Q: What surface does this minibinder cover on its target, dihydrofolate reductase?

The target sequence is: MSRVKLNLIAAACENMGIGVNGALPWRLKKEMAYFTTMTTKVKDPSKLNAVIMGRRTWDCIPDKYRPLSDRVNIVLTHNVDAVKEKVPEGVVVVPGLDEAVQYIEGREDIESTWVIGGSSIYQAAMTHPNCGKIYLTEIQKSFNCDTFFPNIDKQQFHLVNEEEIPEERQSEGEISYFFRVYKRL

The starting binder is: QKKMKYDNKFLKGTMSIFKKLAELIKEGKADEEDKEFFRDLAEFLYEEFDENMTDEQKKFINEALEYANQ

Predicted structure:
Amino acid sequence: MSRVKLNLIAAACENMGIGVNGALPWRLKKEMAYFTTMTTKVKDPSKLNAVIMGRRTWDCIPDKYRPLSDRVNIVLTHNVDAVKEKVPEGVVVVPGLDEAVQYIEGREDIESTWVIGGSSIYQAAMTHPNCGKIYLTEIQKSFNCDTFFPNIDKQQFHLVNEEEIPEERQSEGEISYFFRVYKRL
Amino acid sequence: QKKMKYDNKFLKGTMSIFKKLAELIKEGKADEEDKEFFRDLAEFLYEEFDENMTDEQKKFINEALEYANQ
């Protein structure tokens, strides 16, 4: 029926923290390259991927880096008209995840769909019928965070391997992390 | 073996970030963290994709690095 799969992508530290005061408590250069590659790569060069985010996540991306290049940016907000006036042309603003899915279904030039935060949007996507895979970079260190990725029910989601994703431990300075992929049973 | 999992699409996406950083540097919008990331990403490109990059891509990276060091 629906061809849209909502892939979740995030980096989280040991307490499932994903941010503090609207920023990351880490700067992991290879992880940022991974995020951009995964959310941008397409098999069909005539298509783009979509990224779905809440308004708070949109606001936390510095102006110089938004909208995220080479992707259809979709911002979720209850206050569509007000936010639409403030975002650059080409940014899609809809009230919720179902409306984002409907928008994507109406286009033939969107190849894959990536939910990039925040916490409430991850939670909505994780329980959504269209939930795809969870791409979680698991950082092996604790940081003080005020924003968290929802706990992944390991009885519902299991770890999988994908050929194009390195399985081995990554290191940047003193920080180790893994690129992990989870799929619903 | 694991390097062969980084196909041309992964290279294309990584080059996209690098090009954005180069643009910010030319526009005077890059801070020192942006410039550090820019240089680290150039190293990552050579470490992971040296055999997959064209001469044109390598020339672009080298010219962008030279500009950033002015």
């Amino acid at each position: 029926m629906s061809r849209v799969k909502l892939n979740l992508i995030a980096a989280a530290c040991e307490n499932m923290g994903i941010g503090v005061n609207g920023a990351l408590p880490w700067r992991l250069k290879k992880e940022m390259a991974y995020f951009t590659t995964m959310t941008t790569k397409v098999k069909d060069p005539s298509k783009l991927n979509a990224v779905i985010m809440g308004r708070r996540t949109w606001d936390c991306i510095p102006d110089k880096y938004r909208p995220l290049s080479d992707r259809v940016n979709i911002v979720l907000t209850h206050n569509v008209d007000a936010v639409k006036e403030k975002v650059p042309e080409g940014v899609v603003v809809v009230p919720g995840l179902d409306e984002a899915v409907q928008y994507i279904e109406g286009r033939e030039d969107i190849e894959s769909t990536w939910v990039i935060g925040g916490s409430s949007i991850y939670q909505a996507a994780m329980t959504h019928p269209n939930c795809g895979k969870i791409y979680l970079t698991e950082i092996q260190k604790s940081f003080n965070c005020d924003t968290f990725f929802p706990n992944i029910d390991k009885q519902q989601f299991h770890l999988v391997n994908e050929e194009e994703i390195p399985e081995e431990r990554q290191s940047e300075g003193e920080i180790s992390y893994f690129f992990r992929v989870y799929k619903r049973l | 073996q694991k390097k062969m999992k980084y196909d041309n699409k992964f290279l294309k996406g990584t080059m996209s970030i690098f090009k954005k950083l180069a643009e910010l540097i030319k526009e005077g919008k890059a801070d020192e963290e942006d410039k550090e990331f820019f240089r680290d990403l150039a190293e990552f490109l050579y470490e992971e994709f040296d055999e997959n990059m064209t001469d044109e891509q390598k020339k672009f990276i080298n010219e962008a690095l030279e500009y950033a060091n002015q």

A: Two helices of the 70-residue binder cover the target helix running from K29 to T37, along with nearby loops. The target offers nonpolar surface at M32, A33, Y34, Y65 and P166, positive charges at R27, K29, K30, K41 and K64, and negative charges at E163 and E164. All structures and binding outcomes here come from computation rather than measurement.

Q: Taking the best design so far as the reference, is the E36Q variant expected to bind less well?

A: No, comparable binding is expected. Neither glutamate nor glutamine keeps a steady target contact from this spot on the binder's second helix, which may be why the charge matters little. The starting design remains the reference.

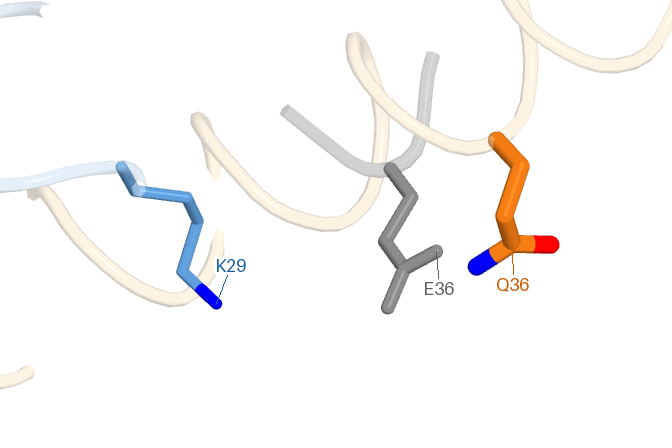
Binder swap E36Q is shown near target K29, with the old side chain gray, the new one orange and the target blue. Dashes in these pictures mark polar contacts in a single prediction; the description keeps to bonds found in a majority of the models.

Q: Does I17Y reduce predicted binding?

A: No, it holds, and the reference is unchanged. On the binder's first helix, isoleucine rests against target M32 and T36. Tyrosine keeps only M32, while binder F10 and T14 gain contact with target A33, perhaps offsetting the loss.

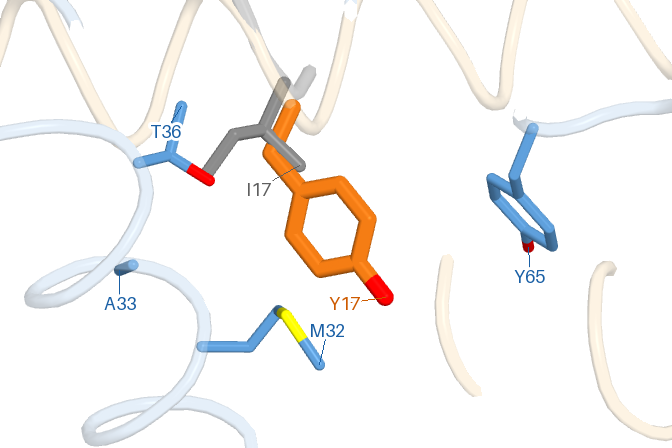
I17Y is shown with target M32, A33, T36 and Y65.

Q: Following L24V+D40E, how does the binder compare with the reference?

A: It is predicted to bind far better and becomes the reference. Valine on the first helix keeps leucine's contacts with target K64 and Y65. On the second helix, D40 lies against target K29, whereas the longer E40 forms a salt bridge with target R27. Binder K20 loses its hydrogen bond to the target K64 backbone. The new bridge is a plausible source of the gain, but the swaps come together, so neither can take the credit.

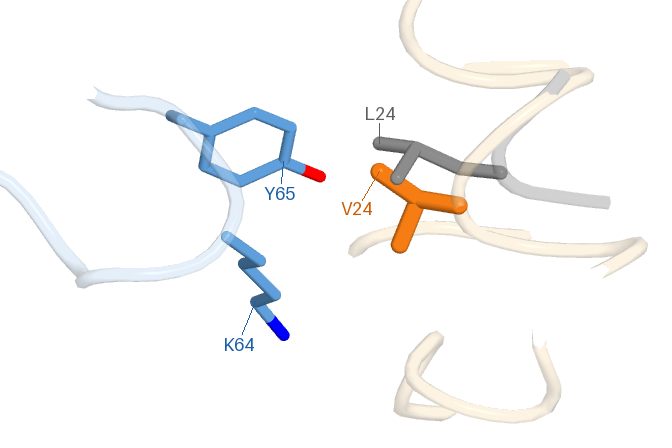
L24V is shown with target K64 and Y65.

Q: Is E36I expected to weaken binding?

A: No, similar binding is expected, so the reference stays. Binder E36 now just grazes target R27, and isoleucine finds no lasting partner. The position appears peripheral.

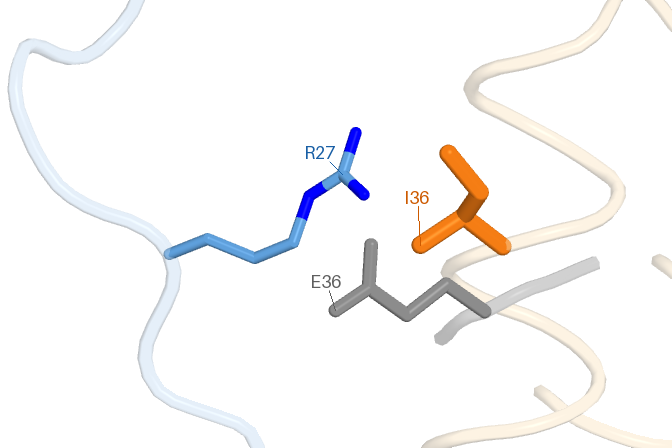
E36I is shown with target R27.

Q: Does F37P+E40D reduce predicted binding?

A: Yes, predicted binding falls sharply, and both swaps are dropped. In the reference, binder F37 sits against target R27, K29 and M32, and E40 pairs with R27. The new design cannot be placed reliably, so its contacts are unknown. Proline removes the aromatic ring and may distort the second helix, while aspartate shortens the acid's reach.

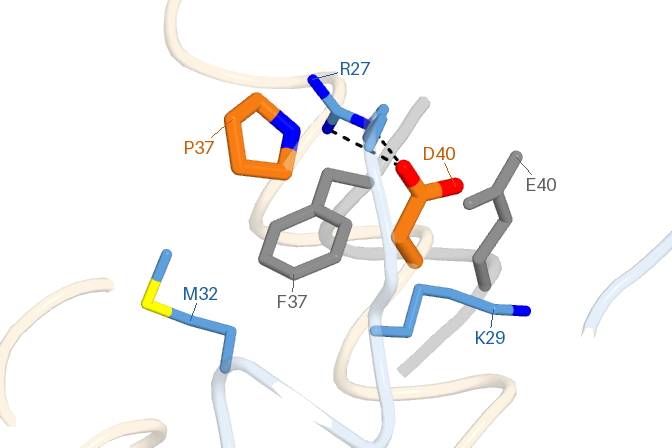
F37P+E40D is shown with target R27, K29 and M32.

Q: How does modelled binding compare after F10Y+D34N?

A: It is predicted to be far worse, and the reference stands. Binder F10, on the first helix, touches target Y34 and P166. Binder D34, on the second, makes a salt bridge with target K64 and a hydrogen bond with target Y65. No dependable bound arrangement emerges after the swaps. Adding a hydroxyl at a nonpolar contact could be costly, as could neutralizing the aspartate.

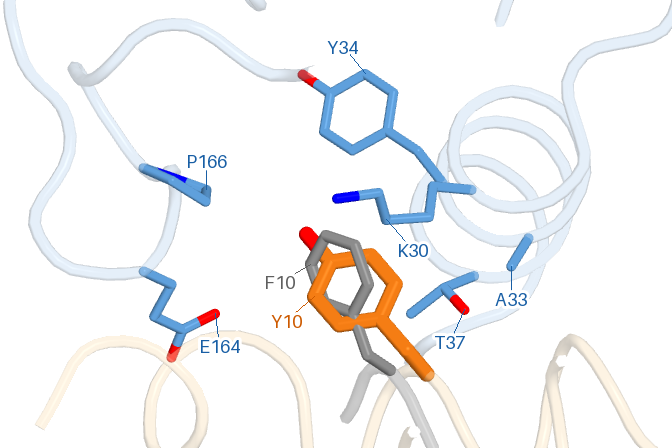
F10Y is shown with target K30, A33, Y34, T37, E164 and P166.

Q: Is the F37Y variant predicted to bind less well than the reference?

A: Yes, weaker binding is predicted, so F37 stays. Tyrosine still meets target R27 and K29 but loses M32, and binder Y6 gains a hydrogen bond to target K30. The more polar ring may be less able to settle against the methionine.

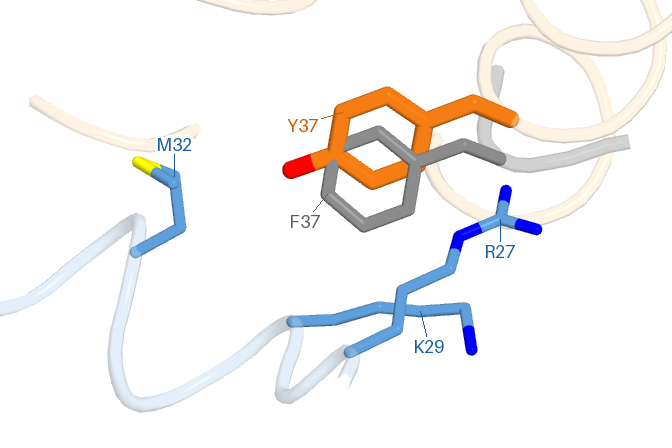
F37Y is shown with target R27, K29 and M32.

Q: Does F10M reduce computed binding?

A: No, it increases predicted binding and joins L24V+D40E in the reference. Where phenylalanine meets target Y34 and P166, methionine lies against K30, A33 and Y34. Binder K2 also gains contact with target E163. A flexible nonpolar chain may follow the target helix more closely than a rigid ring does.

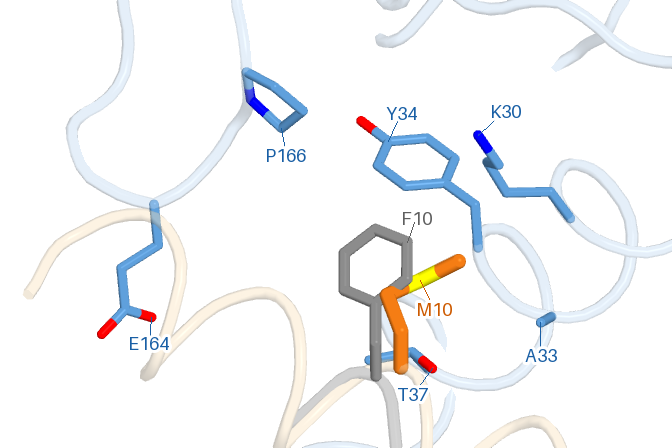
F10M is shown with target K30, A33, Y34, T37, E164 and P166.

Q: Following F37S, how does the binder compare?

A: It is modelled to bind far worse, and the swap is discarded. Serine hydrogen-bonds to target R27 but gives up the ring's packing against R27, K29 and M32. Binder L41 also loses contact with target K29. A small polar group seems a poor substitute for that broad nonpolar surface.

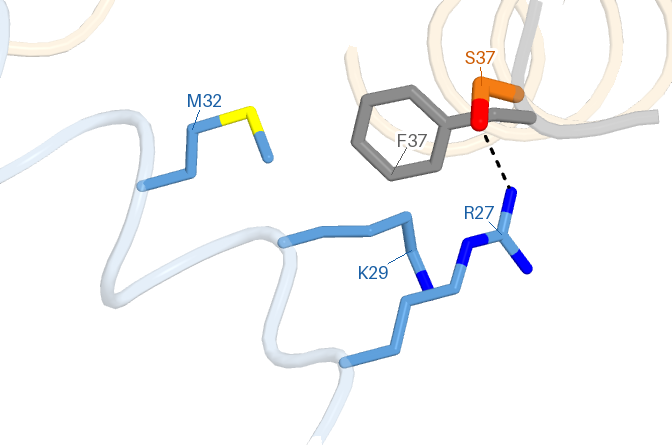
F37S is shown with target R27, K29 and M32.

Q: Is weaker binding expected from F44Q?

A: Yes, weaker binding is expected, and the reference stays. On the binder's second helix, F44 lies across target K29 and K30, whereas glutamine only brushes K29. Binder F37 also loses contact with target R27. Lysines have long hydrocarbon stems beneath their charged tips, and a ring probably covers these better than an amide.

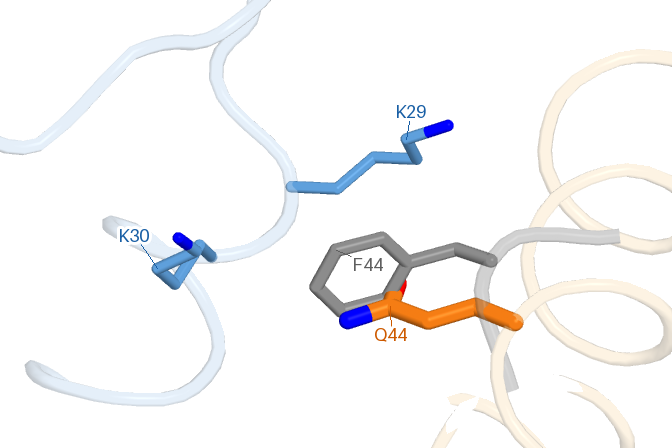
F44Q is shown with target K29 and K30.

Q: Does T14M reduce predicted binding?

A: Yes, it does, so T14 is retained. From the binder's first helix, threonine scarcely reaches target A33, while methionine presses against both K29 and A33. The added contact does not explain the decline.

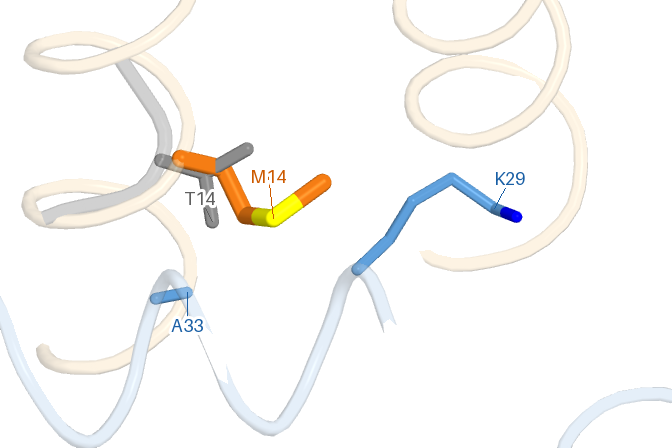
T14M is shown with target K29 and A33.

Q: With F37A+E40D, how does the design compare with the reference?

A: It is predicted to bind worse and is set aside. Alanine keeps only a faint touch on target R27, losing K29 and M32. Aspartate skims target R27 and K29 without glutamate's salt bridge, and binder L41 parts from target K29. Either swap could contribute, and the contacts leave unclear why the decline is smaller than with F37S.

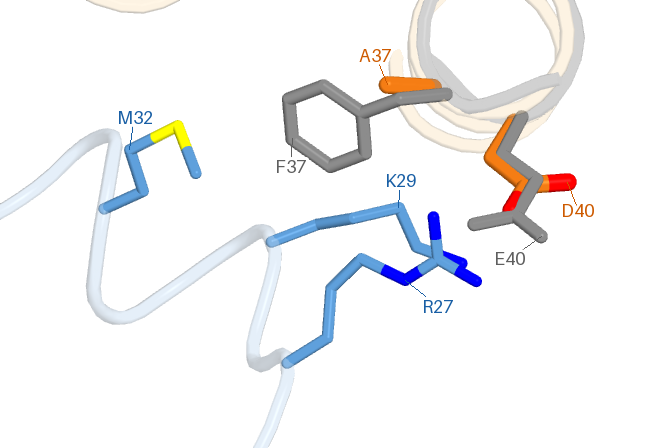
F37A+E40D is shown with target R27, K29 and M32.

Q: Is the K9L+E40Y variant expected to bind less well?

A: Yes, far weaker binding is expected, and neither swap is kept. Binder K9, on the first helix, forms a salt bridge with target E164 but sits near the positive target K41. Leucine keeps the backbone hydrogen bond to target T37 and rests against T37, K41 and E164, without the bridge. Y40 trades the salt bridge with target R27 for contact with target K29, which binder F44 loses. Elsewhere, binder K5 gains a salt bridge with target E163, and binder G13 a backbone hydrogen bond to T37. The losses may outweigh these gains, though the two swaps' effects cannot be separated.

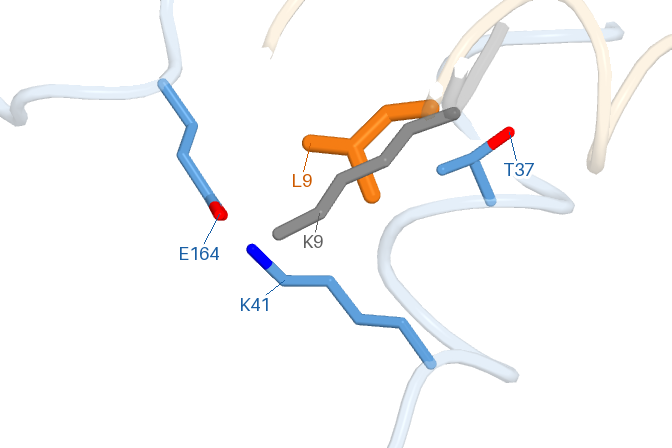
K9L is shown with target T37, K41 and E164.

Q: Does F44Y reduce modelled binding?

A: No, predicted binding holds, and the reference keeps F44. Both rings cover target K29 and K30, suggesting that the aromatic face matters here and that a hydroxyl has room.

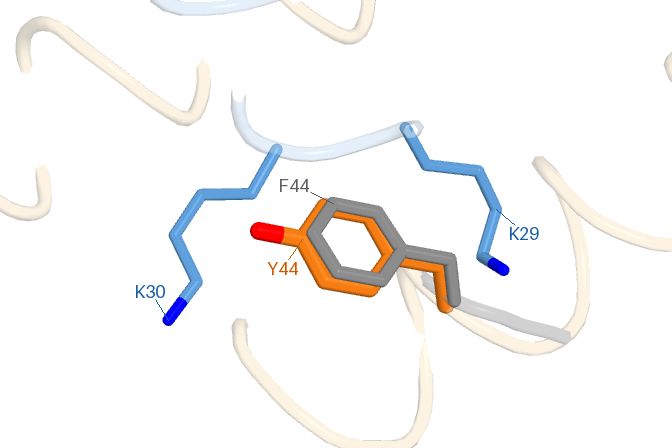
F44Y is shown with target K29 and K30.

Q: Following I17M, how does the binder compare?

A: It is computed to bind comparably, leaving the reference as it is. Isoleucine now contacts target M32, A33 and T36, and methionine does the same. This patch seems to accept several sizeable, largely nonpolar shapes.

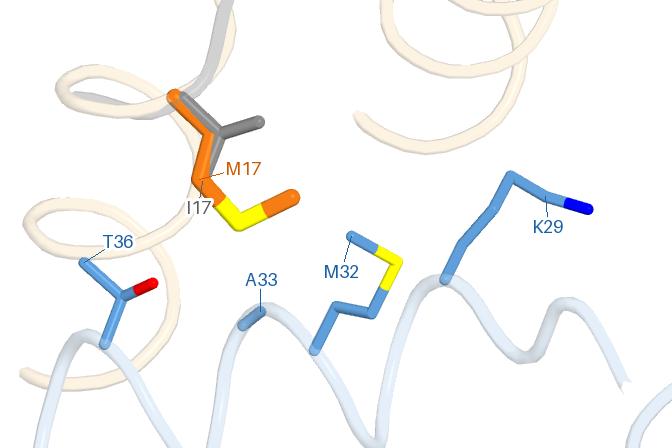
I17M is shown with target K29, M32, A33 and T36.

Q: Is K29D, in the binder's own loop, expected to weaken binding?

A: No, comparable binding is expected, and the swap is not carried forward. Both residues make a backbone hydrogen bond with target K64, which probably explains why reversing the side chain's charge has little effect.

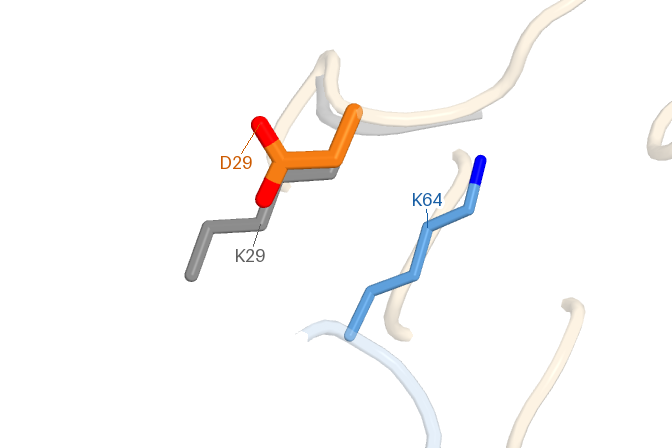
Binder swap K29D is shown with target K64.

Q: Does K9D reduce computed binding?

A: No, it increases predicted binding, and this design becomes the reference. The backbone hydrogen bond to target T37 persists while the charge relationships reverse. Lysine pairs with target E164 and lies near the like-charged K41, whereas aspartate pairs with K41 and lies near the like-charged E164. Target K41 may be the better-placed partner, though the contacts alone do not settle that.

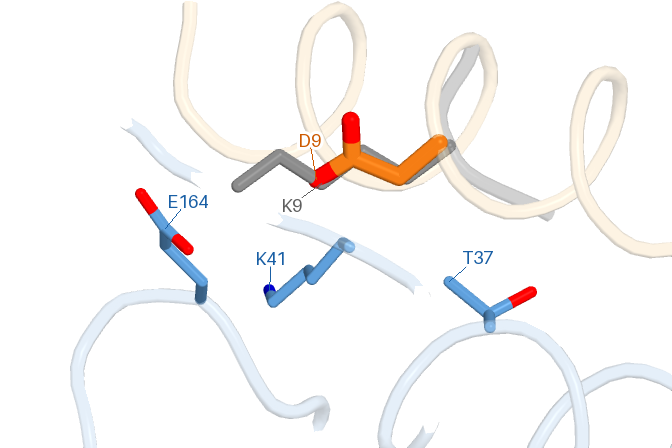
K9D is shown with target T37, K41 and E164.

Q: Which design is best overall?

A: The one carrying K9D+F10M+L24V+D40E. It is predicted to bind far better than the start, and its interface is modelled with confidence.

Its sequence is: QKKMKYDNDMLKGTMSIFKKLAEVIKEGKADEEDKEFFRELAEFLYEEFDENMTDEQKKFINEALEYANQ

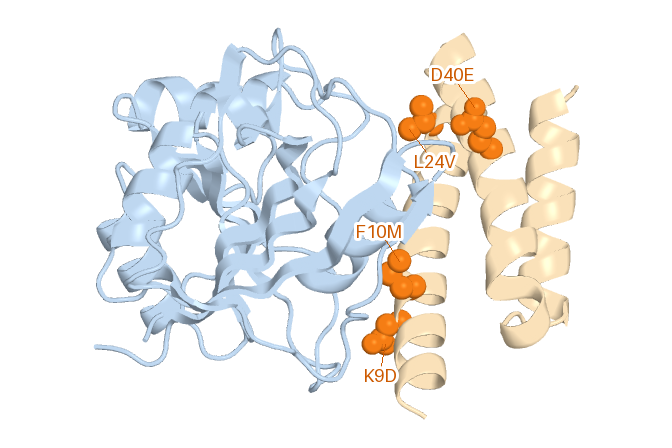
The whole final complex is shown with the target pale blue, the binder pale orange and the side chains that differ from the start as orange spheres.

Q: What does this target want from a binder?

A: The predictions favor nonpolar side chains along the target helix. Binder position 37 does best with phenylalanine against target R27, K29 and M32. Position 44 takes either phenylalanine or tyrosine over the target's lysine stems, position 10 prefers methionine to phenylalanine, and position 17 accepts isoleucine, methionine or tyrosine. Nearby, binder L21 and V24 cover target Y65.

Around that core, the predictions favor acids facing the target's positive charges: binder D9 with target K41, binder E40 with target R27, and binder D31 and D34 with target K64. Of these, only D9 has its benefit isolated by a single swap.

They disfavor serine or even tyrosine at binder position 37, glutamine at 44 and methionine at 14. Designs that replace E40 or neutralize D34 also fare poorly, though each carries a second swap. The charge changes at binder positions 29 and 36 make little predicted difference.